Designing a helical minibinder for a Nocardiopsis RapZ C-terminal domain-containing protein

How does a binder grip a surface made largely of short nonpolar side chains while also satisfying the histidines and charged groups among them? Alanine, valine and leucine offer close packing, but a polar group buried without a partner pays for the water it gives up. This is the chemical problem posed by our target, a RapZ C-terminal domain-containing protein from Nocardiopsis.

Target sequence: MPASSLPPRLRMISFGYAHGAPLGMWLVWDLRALLDDPAYVLDDLQRQRTGLDPVIAAHVLTTPGALEVAAGTVAALDLLRRRVGAGPAVIGWGCTGGKHRSVAMAEHLAVAARAAGWVVDVVHRDLHRPVLAG

Starting binder, 91 residues: MSSALSAALFFLLVSVLDQMASSGEGTDEAMDKVLSALISILSPEQRKELAERIEKAVKENKDPQKRLKKNDPKLFKKFQEFLKRFKKSFQ

Structure prediction before any mutation:
């Protein structure tokens, strides 16, 4: 019986480097280096929200570089599909606190991956953790 | 803008609109909030670039739009409403 008849599984994990990087990630986007922190363009109430908020997500997704990261992720899905076995492939999305950039990107790239035929589990590891200084 | 960028933008737009619909807020109110926020933070040059990218994404992703219309007509209607509001706001 072919085990490959099941749809491929993908985990999107968002995290904050301030809380340490997860293990087992196949592809990691370090968004600290690639995308400007949206906090500089958010008002006080918006900064208290997370990347699950559509306004925050729109800010992150319009940040220069975000669309290129998204396109790169979509392109990588073909490679991941050729390599994935019984367990899920894992894409990590890291920013400093794990609340804005990483959450927005993981959440919305999961939609693109599902459209490409993946069964996607999204884990926002640090969403409710305090923001650490520095 | 490459065809990969155009496809990514299309799916991201659909994803954000879907998020608005499931938030429990009125979708029209959420659209207005997002558009107002984008206008307040983007320069005129950035607004023009975003408009060009969205226009290209719509042109280049006609088959995905047909599938969206067939599979989720409510979300497709929201997509069309967003494009109308976006065009009016970003003139």
């Amino acid at each position: 019986m072919p085990a490959s008849s099941l749809p491929p599984r993908l985990r999107m994990i968002s995290f904050g480097y301030a809380h340490g990087a997860p293990l087992g990630m196949w592809l990691v986007w370090d968004l600290r280096a690639l995308l400007d922190d949206p906090a500089y363009v958010l008002d006080d109430l918006q900064r208290q929200r997370t990347g699950l908020d559509p306004v925050i997500a729109a800010h992150v997704l319009t940040t220069p570089g975000a669309l290129e990261v998204a396109a790169g992720t979509v392109a990588a899905l073909d490679l991941l599909r050729r390599r994935v076995g019984a367990g899920p492939a894992v894409i990590g999305w890291g920013c400093t606190g794990g609340k804005h950039r990483s959450v927005a990107m993981a959440e919305h790239l999961a939609v693109a991956a599902r459209a490409a035929g993946w069964v996607v589990d999204v884990v926002h590891r640090d969403l409710h953790r305090p923001v650490l200084a520095g | 803008m490459s065809s990969a960028l155009s496809a990514a933008l299309f799916f991201l737009l659909v994803s954000v609109l879907d998020q608005m619909a499931s938030s429990g807020e009125g979708t029209d109110e959420a659209m207005d909030k997002v558009l107002s926020a984008l206008i307040s933070i983007l320069s005129p040059e950035q607004r023009k670039e975003l408009a060009e990218r969205i226009e290209k994404a719509v042109k280049e992703n006609k088959d995905p739009q047909k599938r969206l219309k067939k599979n989720d007509p409510k979300l497709f209607k929201k997509f069309q409403e967003f494009l109308k509001r976006f065009k009016k706001s970003f003139q």

Every structure and every change in binding described here is computed, and none is measured. Each variant is made from the best design so far, the current lead, and is compared with it. Edited residues always belong to the binder.

1. Problem: This variant has methionine in place of Phe11, arginine in place of Ser15, serine in place of Ala37 and leucine in place of Arg53. On the target, Phe11 rests on Ala115, Ser15 hydrogen-bonds to His108 and touches Val111, Ala37 grazes Val55 and His59, and Arg53 meets Leu67 and pairs with Glu68. Can these edits be regarded as beneficial? Solution: No, they are predicted to be severely detrimental. No reliable bound arrangement emerges, and the blame cannot be assigned to any single edit.

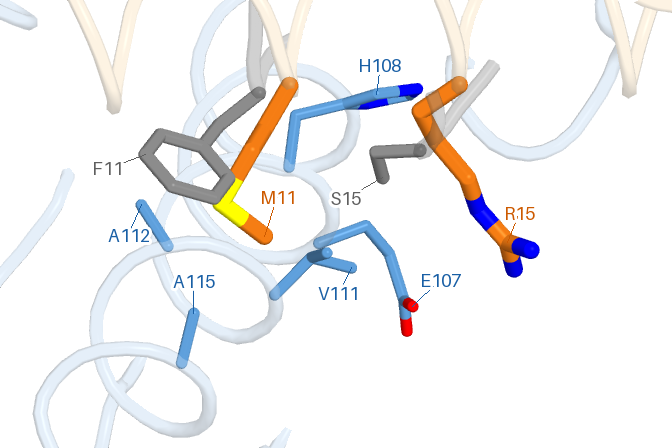
Arginine in place of Ser15 and methionine in place of Phe11 near the target's His108, Val111 and Ala115, with old side chains gray, new ones orange and target residues blue. These views use one predicted model apiece and draw its polar contacts as dashes; only those that persist from model to model count as bonds in the text.

2. Problem: Gln19, in the first helix, hydrogen-bonds to the target's His108 and Leu52 backbone and lies against Pro54. Is phenylalanine in place of Gln19 predicted to improve on the current lead? Solution: No, it is a step backward, and the binder's placement becomes uncertain. A phenyl ring cannot reproduce the amide's hydrogen bonds, which probably matters here.

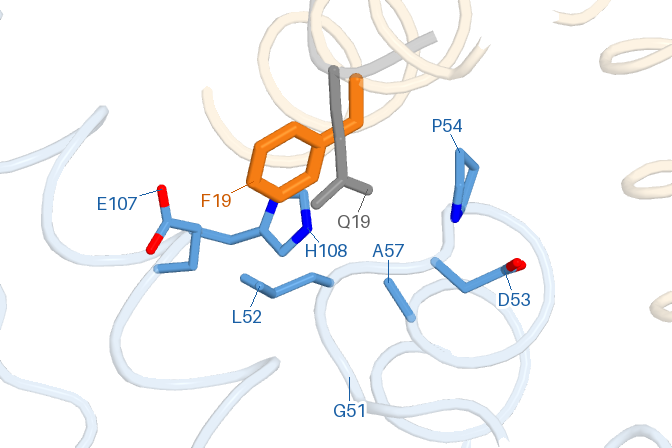
Phenylalanine in place of Gln19, with the target's Leu52, Pro54 and His108.

3. Problem: Leu50, in the third helix, sits against the target's Thr62. Could alanine in place of Leu50 weaken the interaction? Solution: Yes, it is predicted to. The model finds no dependable pose, perhaps because a methyl group cannot fill the space that leucine occupies.

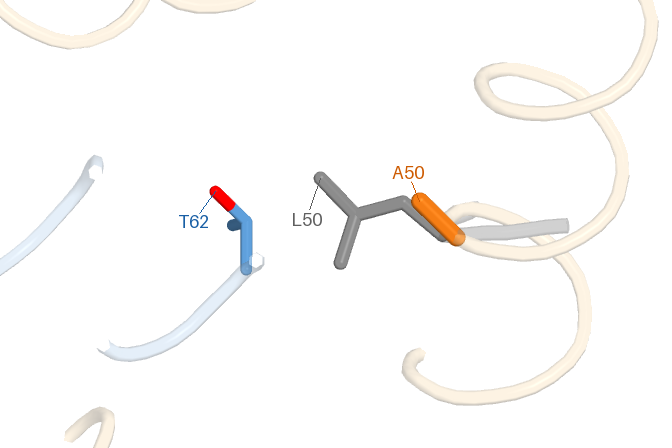
Alanine in place of Leu50, with the target's Thr62.

4. Problem: Arg53, also in the third helix, lies along the target's Leu67 and forms a salt bridge with Glu68. Does tyrosine in place of Arg53 make a stronger or weaker binder? Solution: Weaker, by prediction, with no trustworthy pose. Tyrosine gives up both charge and flexibility, and either might matter.

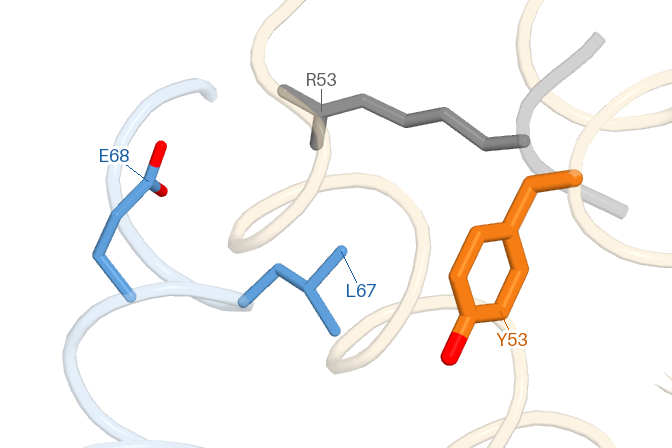
Tyrosine in place of Arg53, laid onto the earlier design's pose, with the target's Leu67 and Glu68.

5. Problem: Lys33, in the second helix, only brushes the target's Val55. Does leucine in place of Lys33 disrupt association? Solution: No, predicted association is essentially unaffected. Leucine does settle against Val55, but this extra nonpolar contact seems to be worth little. The starting design remains the current lead.

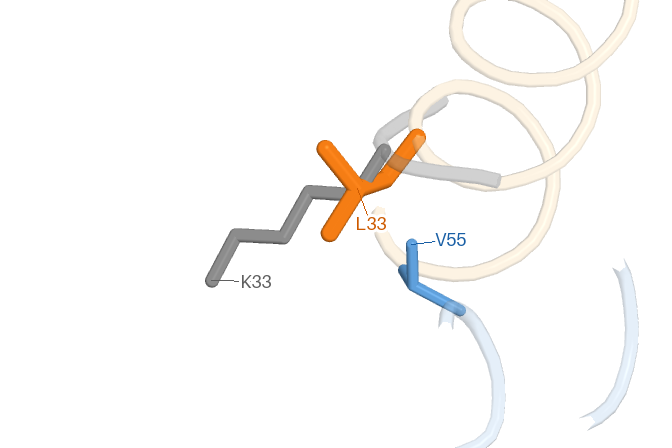
Leucine in place of Lys33, with the target's Val55.

6. Problem: Ala4, early in the first helix, makes glancing contact with the target's Ala71. Can arginine in place of Ala4 be regarded as beneficial? Solution: No, it is computed to be detrimental, and the docking becomes unreliable. A long, charged side chain may be a poor match for this largely nonpolar stretch of target helix.

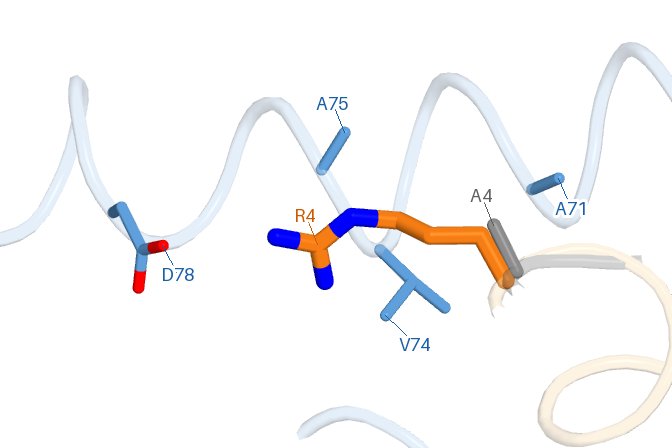
Arginine in place of Ala4, with the target's Ala71, Val74, Ala75 and Asp78.

7. Problem: Ser15, in the first helix, nestles against the target's His108 and Val111 and hydrogen-bonds to the histidine. Would aspartate in place of Ser15 be an improvement? Solution: No, the prediction is a large step backward, without a credible pose. Serine's small size and hydrogen bond may both be needed, and partly burying a charge would add a further cost.

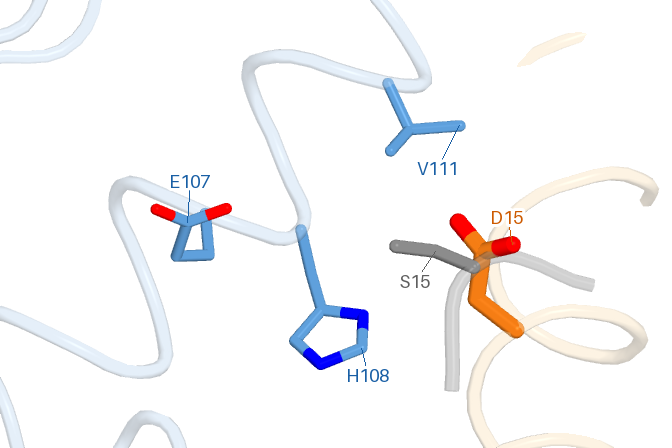
Aspartate in place of Ser15, with the target's Glu107, His108 and Val111.

8. Problem: We return to Leu50 and its contact with the target's Thr62. Could glutamine in place of Leu50 weaken the interaction? Solution: Yes, the model expects it to. Glutamine keeps no stable contact with the target, and the binder's Val34 loses the target's Val55. Taken with the alanine variant, this suggests that the position needs both bulk and nonpolar character.

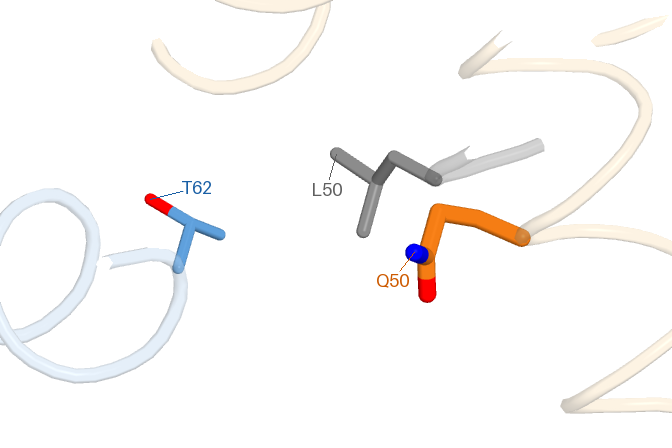
Glutamine in place of Leu50, with the target's Thr62.

9. Problem: Val16, in the first helix, leans on the target's His108. Does leucine in place of Val16 make a stronger or weaker binder? Solution: Stronger, by prediction. Leucine keeps His108 and also reaches the target's Pro54 and Ala58, so the longer side chain probably spans a gap that valine leaves open. This variant becomes the current lead.

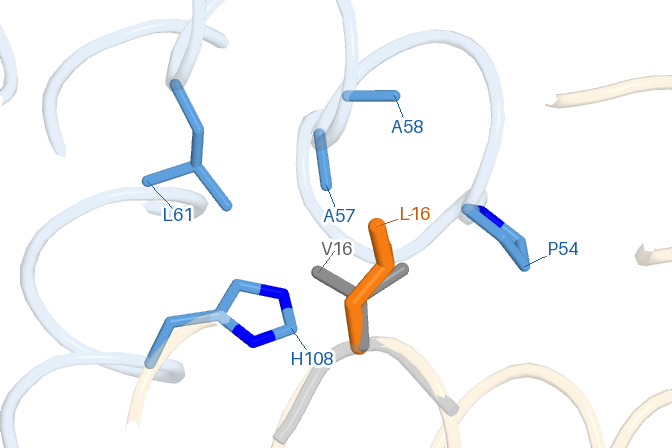
Leucine in place of Val16, with the target's Pro54, Ala58 and His108.

10. Problem: Ala37, in the second helix, scarcely meets the target's Val55. Does serine in place of Ala37, now on its own, disrupt association? Solution: No, association is predicted to be promoted. The new hydroxyl hydrogen-bonds to the target's His59, apparently gaining a partner with little added bulk. The edit is carried forward, although it also belonged to the poorly performing first variant.

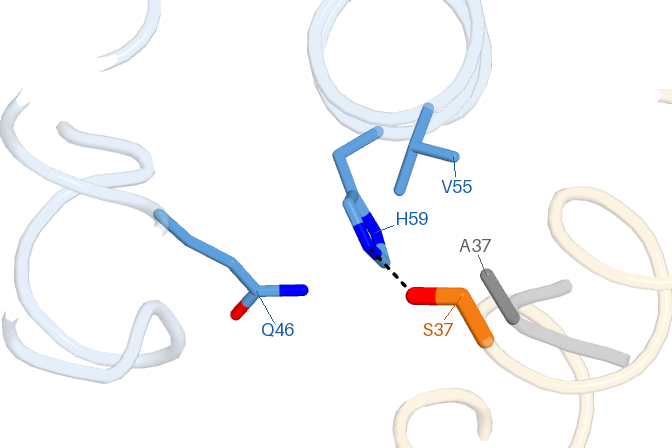
Serine in place of Ala37, with the target's Gln46, Val55 and His59.

11. Problem: Lys33 still only skims the target's Val55. Can glutamate in place of Lys33 be regarded as beneficial? Solution: Yes, the computation finds it beneficial. Glutamate lies against Val55 and forms a salt bridge with Arg49 in a target loop. Since leucine reaches Val55 without benefit, the complementary charge is the likely reason. This edit joins the current lead.

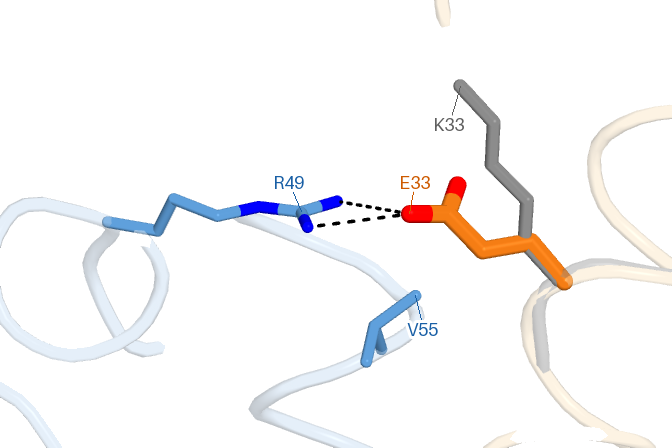
Glutamate in place of Lys33, with the target's Arg49 and Val55.

12. Problem: Now take alanine in place of Leu5, methionine in place of Leu9, histidine in place of Gln19 and leucine in place of Arg53. Leu5, Leu9 and Arg53 all touch the target's Leu67, Leu5 and Arg53 also meet its Glu68, and Gln19 bonds to its Leu52 backbone and His108. Is this variant an improvement? Solution: No, it is predicted to be far worse. The binder's Met9 and Leu53 keep the Leu67 contact, but Ala5 hardly reaches it and the salt bridge disappears. His19 retains the backbone bond while losing the bond to His108, and the binder's Leu16 leaves the target's Ala58. Any of these losses could contribute.

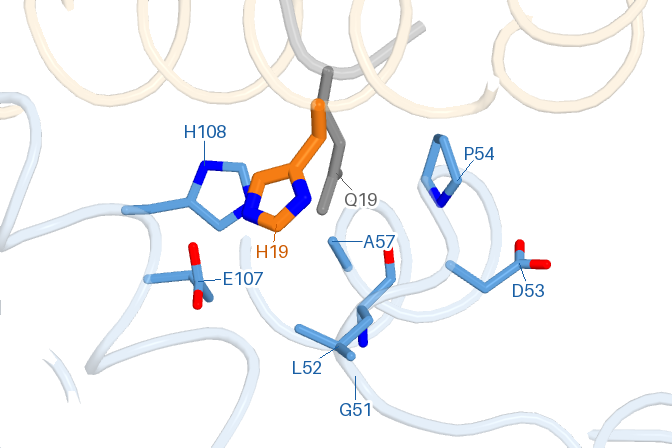
Histidine in place of Gln19, with the target's Leu52, Pro54, Glu107 and His108.

13. Problem: In the current lead, Ser15 still bonds to the target's His108 and touches Val111. Could leucine in place of Ser15 weaken the interaction? Solution: Yes, the predicted weakening is large. Leucine touches both residues but cannot make the hydrogen bond, and the binder's Leu16 and Gln19 lose their hold on His108. The added bulk seems to unsettle the whole cluster.

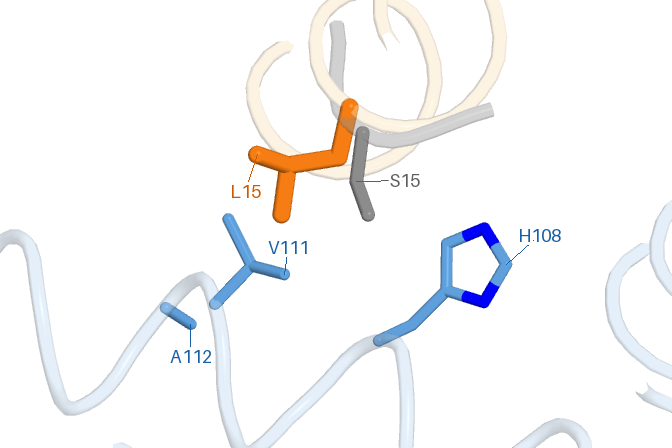
Leucine in place of Ser15, with the target's His108, Val111 and Ala112.

14. Problem: Threonine in place of Ser15 preserves a hydroxyl where serine meets the target's His108 and Val111. Is this a stronger or weaker binder? Solution: Much weaker, in the model. Threonine touches both residues yet makes no hydrogen bond. The binder's Gln19 also loses its bond to His108, Leu16 loses its contact there, and Ala8 leaves the target's Ala71. Even an extra methyl group appears to be too much.

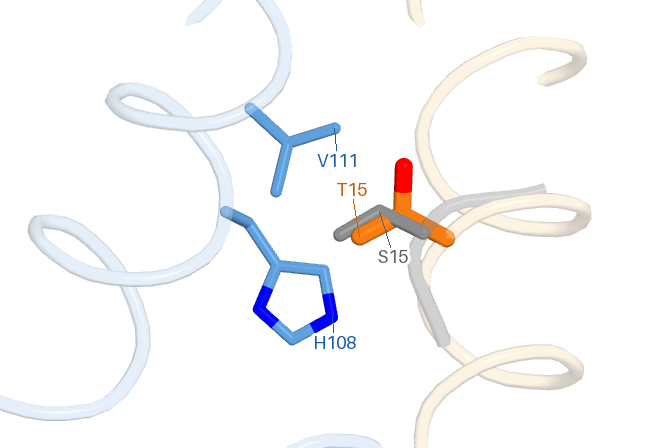
Threonine in place of Ser15, with the target's His108 and Val111.

15. Problem: Leu16 spans the target's Pro54, Ala58 and His108. Does glutamate in place of Leu16 disrupt association? Solution: No, predicted association is about unchanged. Glutamate keeps Pro54 and hydrogen-bonds to His108. The binder's Ser15 and Gln19 lose their bonds to that histidine, while Gln19 gains one to the target's Gly51 backbone. Gains and losses seem to balance, and the current lead keeps leucine.

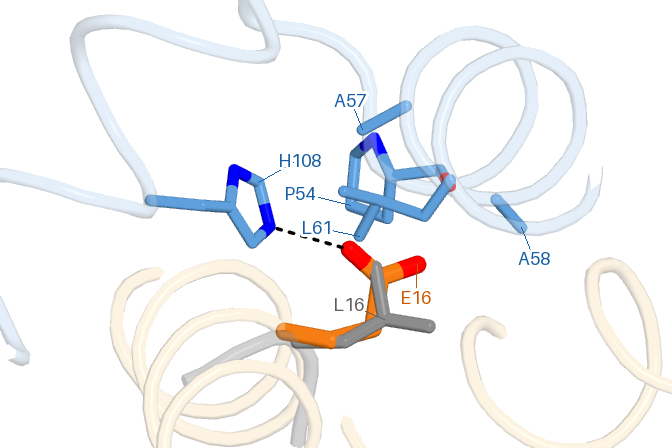
Glutamate in place of Leu16, with the target's Pro54, Ala58 and His108.

16. Problem: Leu38, in the second helix, covers the target's Ala58, His59 and Thr62. Can methionine in place of Leu38 be regarded as beneficial? Solution: No, it is predicted to be detrimental. Methionine retains only Thr62, suggesting that branched leucine fits this surface better than a slender, flexible chain.

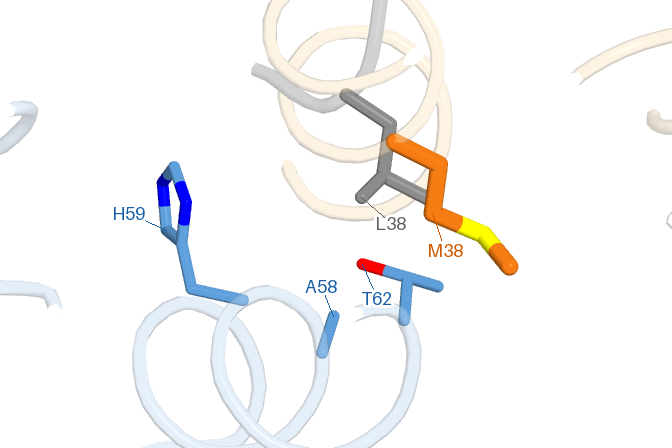
Methionine in place of Leu38, with the target's Ala58, His59 and Thr62.

17. Problem: Consider leucine in place of Ala4, glutamate in place of Leu5, leucine in place of Phe11 and lysine in place of Leu42. On the target, Ala4 grazes Ala71, Leu5 lies on Leu67 and Glu68, Phe11 rests on Ala115, and Leu42, from a binder loop, brushes Thr62. Is this variant an improvement? Solution: Yes, by prediction, and it becomes the current lead. Leu4 covers the target's Ala71, Val74 and Ala75, Leu11 meets its Ala112, and Lys42 hydrogen-bonds to the backbone and side chain of its Thr62. Glu5 touches the target's Leu67 and Ala71, though it sits near the like-charged Glu68. The binder's Met1 gains Leu67, while Leu38 loses Thr62. The new packing and bonds may outweigh the repulsion, but no edit can be credited alone.

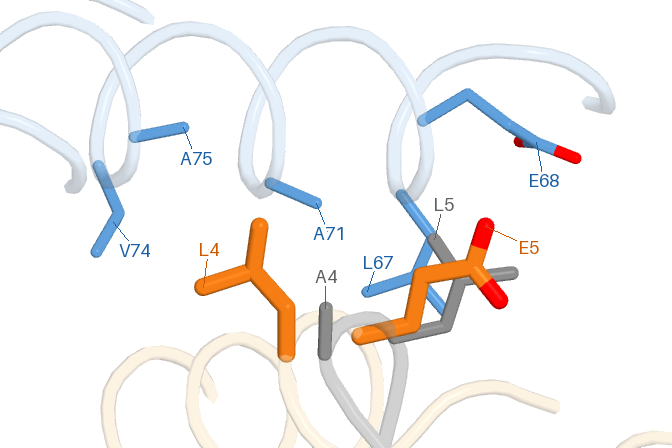
Glutamate in place of Leu5 and leucine in place of Ala4, with the target's Leu67, Glu68, Ala71, Val74 and Ala75.

18. Problem: Ser15 retains its contacts with the target's His108 and Val111. Could valine in place of Ser15 weaken the interaction? Solution: Yes, it is expected to do so greatly. Valine touches both without a hydrogen bond. The binder's Leu16 loses His108 and Gln19 loses the target's Leu52 backbone, and a restored salt bridge from the binder's Arg53 to the target's Glu68 does not compensate. Again, serine's compact polar fit appears hard to replace.

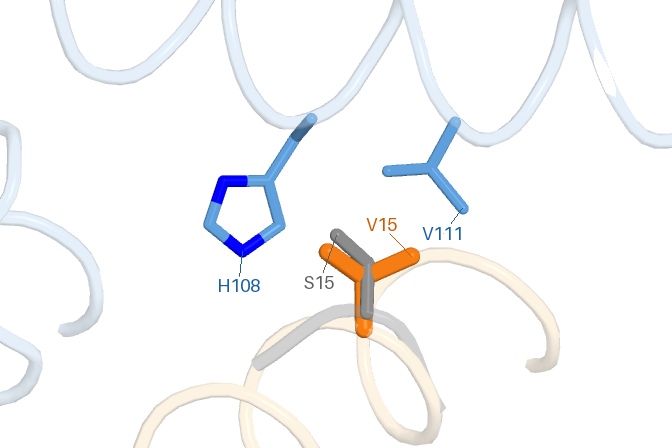
Valine in place of Ser15, with the target's His108 and Val111.

19. Problem: Leu4 lies across the target's Ala71, Val74 and Ala75. Does alanine in place of Leu4 make a stronger or weaker binder? Solution: Neither, as the prediction is about on par with the current lead. Alanine only grazes Ala71, the binder's Glu5 loses that contact, and its Leu38 gains the target's His59. The earlier improvement therefore probably owes more to the edits at positions 5, 11 and 42, singly or together. Leucine stays.

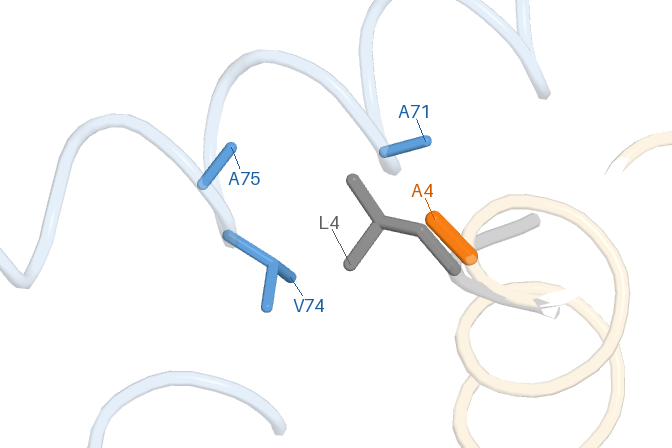
Alanine in place of Leu4, with the target's Ala71, Val74 and Ala75.

The best design overall is variant 17, which carries Leu4, Glu5, Leu11, Leu16, Glu33, Ser37 and Lys42. It is predicted to bind far better than the starting design, and its interface is modelled with confidence.

Final binder sequence: MSSLESAALFLLLVSLLDQMASSGEGTDEAMDEVLSSLISIKSPEQRKELAERIEKAVKENKDPQKRLKKNDPKLFKKFQEFLKRFKKSFQ

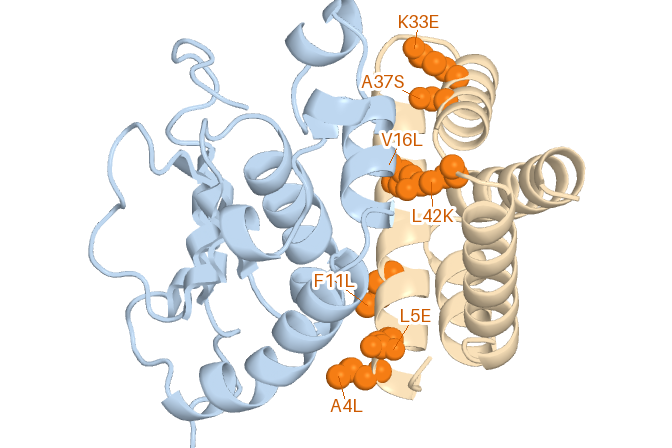
The whole final complex, with the target pale blue, the binder pale orange and the side chains that differ from the start as orange spheres.

What, then, does this target want? Above all, the predictions favor a close fit around its His108. The binder supplies this with serine at 15, glutamine at 19, which also bonds to the target's Leu52 backbone, and a side chain longer than valine at 16, where leucine and glutamate fare about equally.

Around that center, the predictions favor leucine at binder positions 38 and 50, facing the target's Ala58 and Thr62. They also favor polar groups with specific partners: serine at 37 for the target's His59 and glutamate at 33 for its Arg49. Lysine at 42 bonds to the target's Thr62, although its benefit is never isolated, and position 4 accepts either alanine or leucine.

The edits to avoid, by these predictions, are anything larger than serine at 15, phenylalanine at 19, arginine at 4, methionine at 38, a small or polar residue at 50, and tyrosine in place of Arg53. Extra nonpolar contact alone, as with leucine at 4 or 33, does not assure better predicted binding.